# Fitting an antibody to a charged surface of Cas2

A surface crowded with lysines and arginines poses an awkward chemical problem. Their flexible, charged side chains are comfortable in water, so a binder must offer well-placed partners in exchange. This site on the CRISPR-associated endoribonuclease Cas2 from Spirochaetales also includes an exposed leucine and an acidic loop, each with different needs.

The target sequence is: MSHWLLIYDISDTKRLRKVAKIANAYGNRVQRSVFEISCSRETIEMIRKRIGLIIEDPDSVAYIPLCQFDYSGIMRFGKSLFDSDYDIDEKHLFL

The starting antibody Fv is: VH: QVQLQQSGPELVRPGVSVKISCKGSGYTRTRSNLHWVKQSHAESLEWIGVISPRTGISNYNQKFKDKATMTVDISSSTAYLELARLTSEDSAIYYCARLSRRHGAFQYWGQGTLVTVSS VL: DIVMTQTPKFLLVSAGDKVTITCKASQSEDDDRTWYQQKPGQSPKLLIYYKKKRLTGVPDRFTGSGYGTDFTFTISTVQAEDLAVYFCQQDDDDGYTFGGGTKVEIK

Nothing here is measured in a lab: the structures are computed, and each effect is judged from the predicted interface. Binder residues carry HC or LC for heavy or light chain, and unprefixed residues belong to the target. Numbering runs sequentially along each chain rather than by an antibody scheme.

At the start, the light chain mainly faces the helix bearing K14, K18 and K21. The heavy chain covers a second helix around K49 and L53, along with the loop from I55 to P58. Each round mutates the parent, meaning the best design so far.

## The heavy chain around target L53

Round 1 combines HC S32V and HC N33D in CDR-H1. The serine only grazes E56 and D57, while the asparagine rests against L53 and hydrogen bonds to the backbone of G52, L53 and I55. The pair is predicted to be very unfavorable for binding, and the parent stays.

No reliable pose emerges. An asparagine amide can donate hydrogen bonds to the free carbonyls at a helix end, whereas aspartate's side chain cannot. That is a plausible cause, although the valine may share the blame.

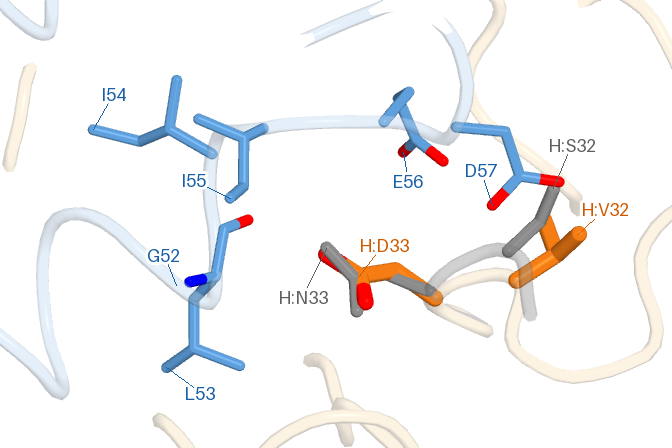
HC S32V and HC N33D are laid onto the parent's pose beside target G52 through D57, with old side chains gray, new ones orange and target residues blue. In every panel, a dashed line is a polar contact in that particular model; some don't hold up in repeat predictions, and the text doesn't count them.

Round 2 pairs HC I57Y in CDR-H2 with HC H103N in CDR-H3. The isoleucine lies against K49 and L53, and the histidine brushes D12. The predicted binding verdict is an improvement, and both mutations enter the parent.

The tyrosine leans on K49, while the asparagine lightly contacts D12 and K14. An aromatic ring may suit the lysine's long hydrocarbon stem, but neither mutation can be credited alone.

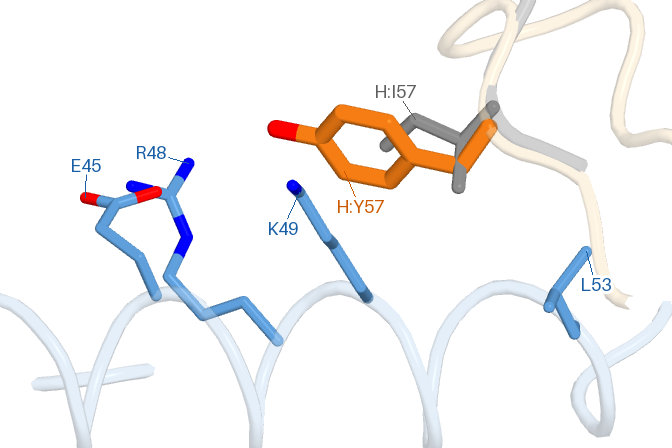
HC I57Y is shown with target E45, R48, K49 and L53.

Round 3 makes HC N33S and HC Y57L, replacing the amide that bonds to the target backbone and the ring against K49. Compared with the parent, predicted binding is weaker, so both are dropped.

The leucine contacts K49, G52 and L53, and HC N59 now meets L53, but the serine only skims L53 and E56. The extra packing probably fails to repay the lost backbone hydrogen bonds, though removing the tyrosine could also matter.

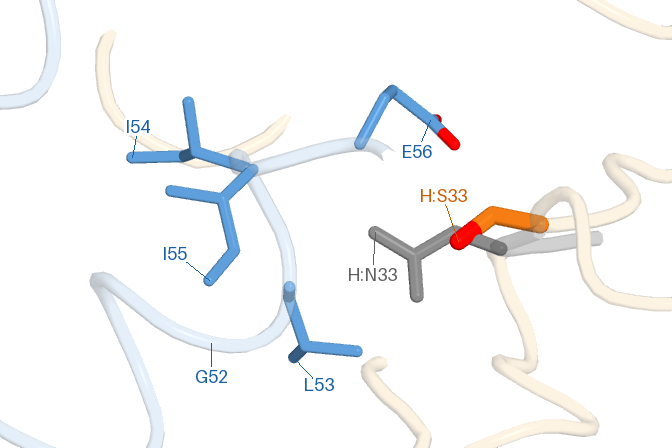
HC N33S is shown with target G52 through E56.

## CDR-L3 and the basic helix

Round 4 tests LC D91Q. The aspartate sits against K14 and K18 and forms salt bridges with both. The mutation is computed to be strongly unfavorable for binding and is discarded.

The variant cannot be placed with confidence. Glutamine is polar but uncharged, which suggests that hydrogen bonding capacity alone does not satisfy these lysines.

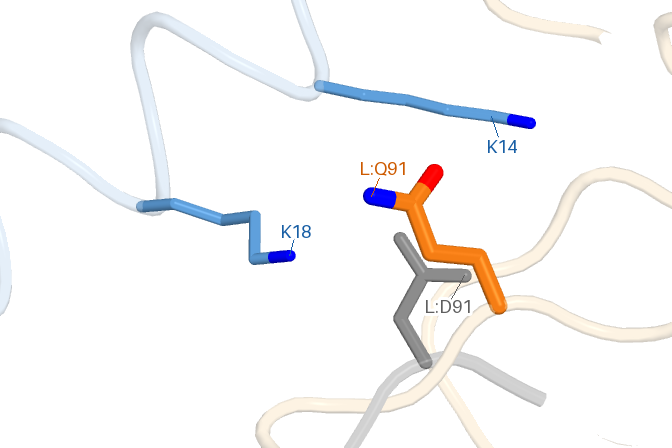
LC D91Q is shown with target K14 and K18.

Round 5 makes the same substitution nearby, LC D93Q, at an aspartate that pairs with K21. Modelled binding holds about steady, and the parent is retained.

The glutamine gives up that salt bridge and just reaches R50. Meanwhile, HC N33 loses its bond to G52 and gains a backbone hydrogen bond with E56. The K21 bridge appears dispensable, perhaps because water readily replaces it.

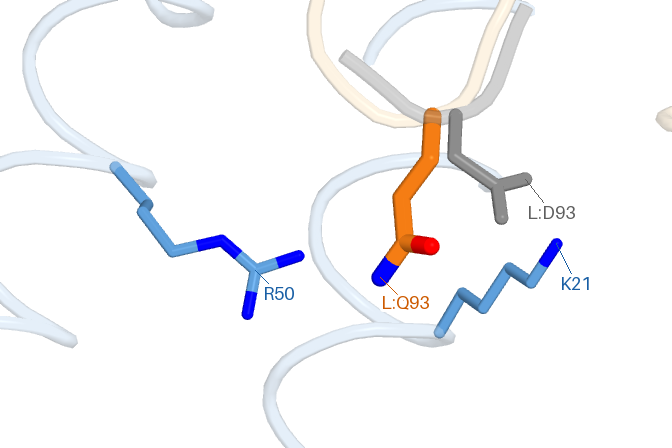
LC D93Q is shown with target K21 and R50.

## Along CDR-H1 and CDR-H2

Round 6 introduces HC R31N. This arginine lies against D57 in the starting model but has no consistent contact in the current parent. Against that parent, predicted binding is roughly equivalent, and the arginine stays.

The asparagine merely brushes D57, so little seems to be gained or lost.

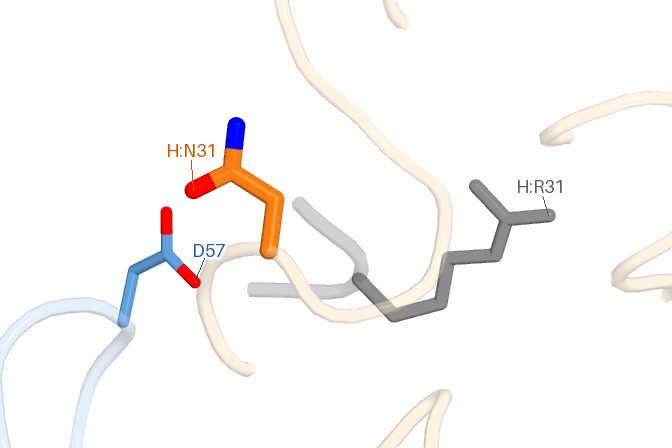
HC R31N is shown with target D57.

Round 7 tries HC T30K at a threonine that grazes D57. The mutation is predicted to be about neutral for binding and is not kept.

The lysine finds no lasting partner. Placing a positive charge near an acidic loop does not guarantee a salt bridge.

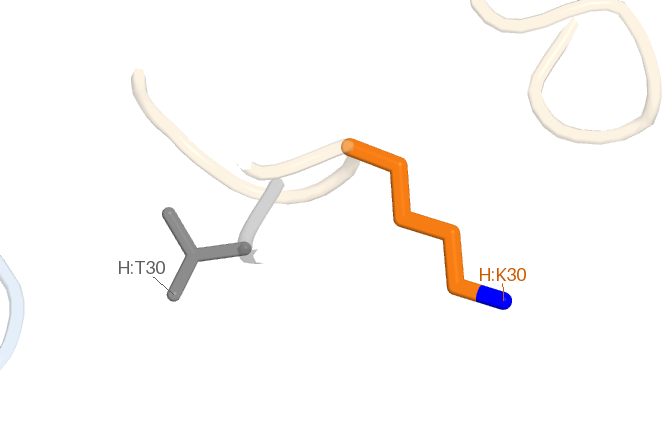
HC T30K is shown with the parent laid onto the new pose and no target residue close enough to draw.

Round 8 makes HC S58T, where the serine lightly touches L53. The computed verdict on binding is little change, leaving the parent in place.

Threonine makes the same faint contact, so its added methyl group apparently finds little to cover.

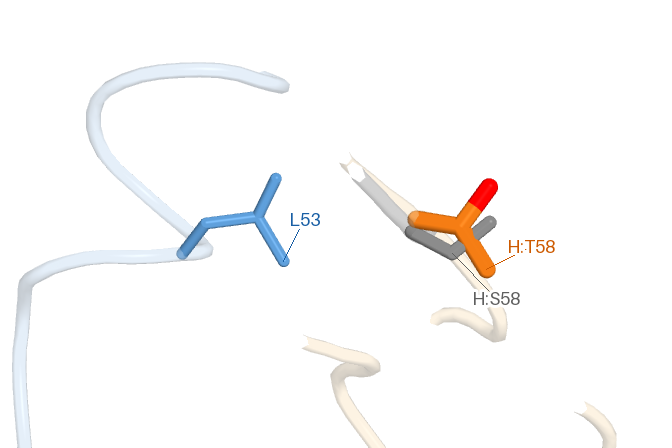
HC S58T is shown with target L53.

## Around target K14 and K18

Round 9 introduces LC D91R at the aspartate that bridges K14 and K18. Relative to the parent, expected binding is far weaker, and the mutation is rejected.

There is no trustworthy pose to inspect. The likely problem is that arginine both removes the salt bridges and brings positive charge toward the lysines.

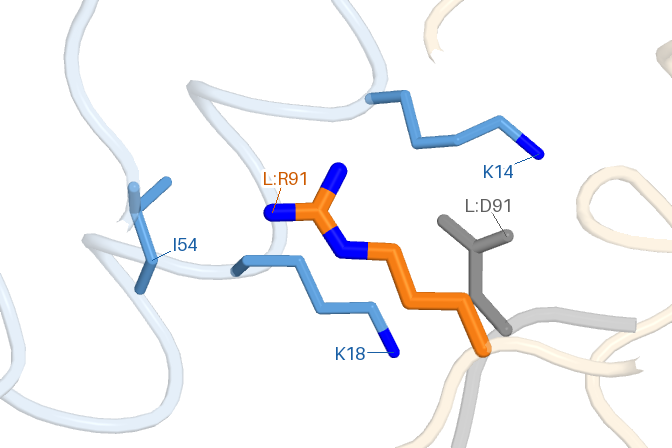
LC D91R is shown with target K14, K18 and I54.

Round 10 replaces the same bridging aspartate through LC D91Y. This is predicted to be unfavorable for binding, so the aspartate remains.

The tyrosine lies against K18 without pairing with either charge. LC D93 also loses its bridge to K21, while HC Y57 gains a hydrogen bond to E45. Ring packing may explain why the loss is smaller than with glutamine or arginine, but all three results point to a need for negative charge.

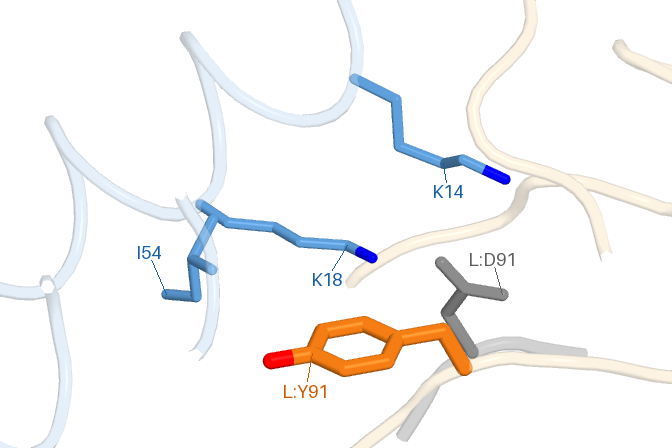
LC D91Y is shown with target K14, K18 and I54.

Round 11 tests LC Y96D, at a CDR-L3 tyrosine that hydrogen bonds to K18. Modelled binding worsens, and the parent stands.

The aspartate makes no stable contact. LC D91 also loses its packing against K18, and LC D94 its salt bridge to R50. The short acid probably cannot reach as far as the tyrosine, whose ring may also support the loop.

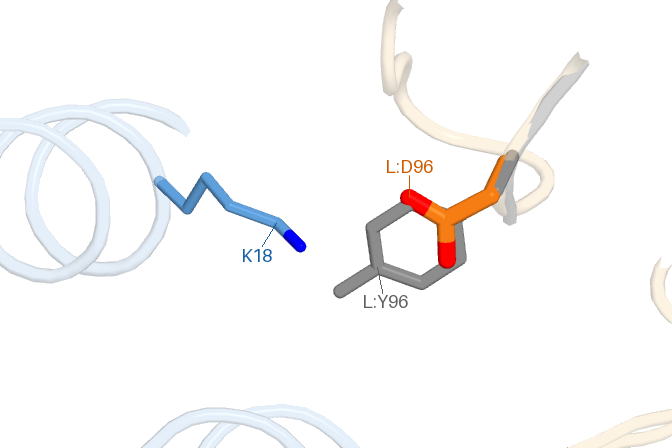
LC Y96D is shown with target K18.

## The K49 helix and the adjoining loop

Round 12 makes HC T55D in CDR-H2, where the threonine has no regular target contact. Compared with the parent, predicted binding is stronger, and the mutation is carried forward.

The aspartate sits at the fringe of R48 and K49, and HC Y57 now also rests on L53. No salt bridge appears, so longer-range attraction or better seating of the loop may be responsible.

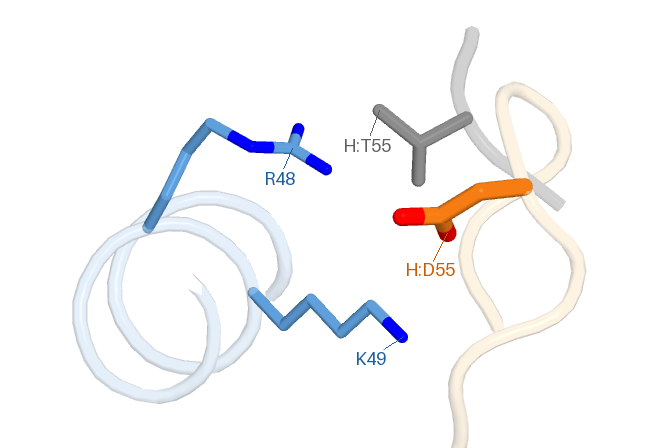
HC T55D is shown with target R48 and K49.

Round 13 combines HC S58Y and HC R101N. The serine skims L53, while the CDR-H3 arginine contacts P58 and makes a backbone hydrogen bond to R15. Together they are computed to be about neutral for binding, and neither is adopted.

The tyrosine makes a backbone hydrogen bond to K49, and the asparagine preserves both of the arginine's contacts. Main-chain bonding may explain this tolerance, though opposing effects could also cancel.

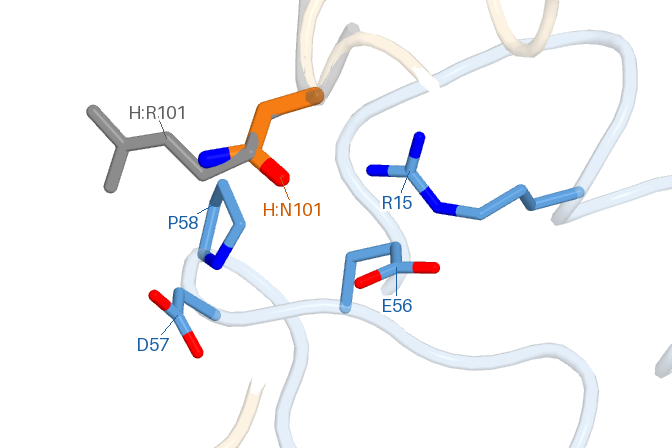
HC R101N is shown with target R15, E56, D57 and P58.

Round 14 repeats HC R31N in the parent that now carries HC D55, where the arginine still lacks a persistent partner. Predicted binding stays about level, and the parent is unchanged.

Again the asparagine only grazes D57, which is apparently too little to matter.

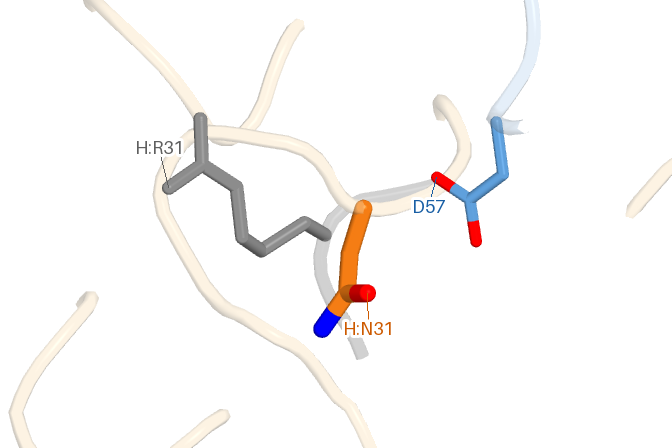
HC R31N is shown beside target D57.

Round 15 introduces HC S52N at a CDR-H2 serine in light contact with L53. Against the parent, modelled binding is stronger, and the mutation is kept.

The asparagine brushes both G52 and L53. Its amide may fit the helix end better, but these faint contacts do not clearly explain the gain.

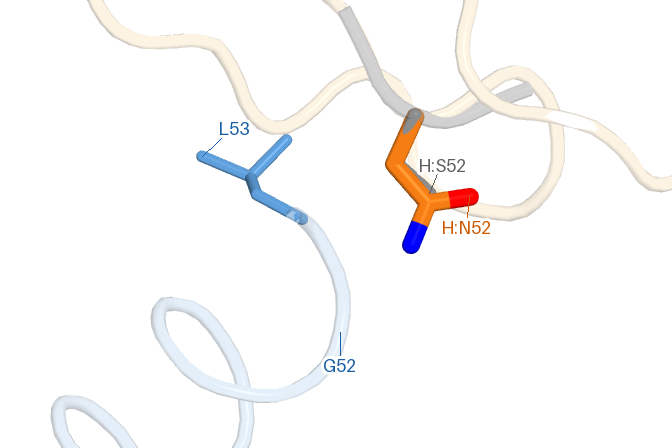
HC S52N is shown with target G52 and L53.

## The whole interface

The best design carries HC S52N, HC T55D, HC I57Y and HC H103N. It is predicted to bind far better than the start, with moderate confidence in its modelled interface.

Its sequence is: VH: QVQLQQSGPELVRPGVSVKISCKGSGYTRTRSNLHWVKQSHAESLEWIGVINPRDGYSNYNQKFKDKATMTVDISSSTAYLELARLTSEDSAIYYCARLSRRNGAFQYWGQGTLVTVSS VL: DIVMTQTPKFLLVSAGDKVTITCKASQSEDDDRTWYQQKPGQSPKLLIYYKKKRLTGVPDRFTGSGYGTDFTFTISTVQAEDLAVYFCQQDDDDGYTFGGGTKVEIK

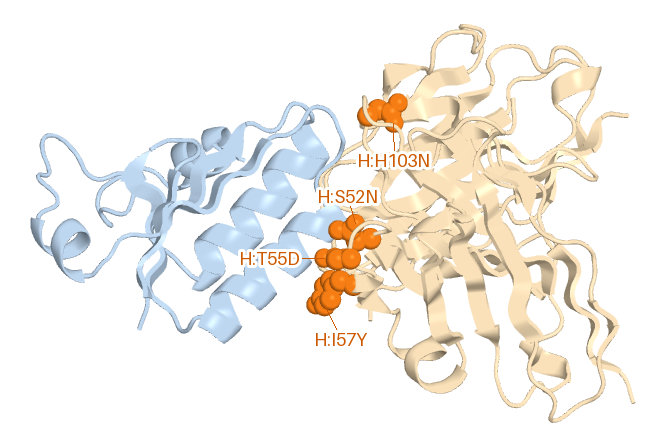
The final complex shows the target in pale blue and the binder in pale orange, with side chains that differ from the start as orange spheres.

On the basic helix, the predictions favor an aspartate at LC 91 to pair with K14 and K18, and a tyrosine at LC 96 to reach K18. At the end of the other helix, they favor keeping the backbone-binding asparagine at HC 33 and placing a tyrosine at HC 57 against K49 and L53, although both preferences rest on paired mutations. Single mutations support an acid at HC 55 near R48 and K49, and an asparagine at HC 52.

HC 30, HC 31, HC 58, HC 101 and LC 93 appear tolerant of the substitutions tried, even though HC R31 and LC D93 form salt bridges in the final model. The predictions argue against neutral or positive residues at LC 91, against giving up the HC 33 amide, and against trading the LC 96 tyrosine for a short acid simply because the target is basic.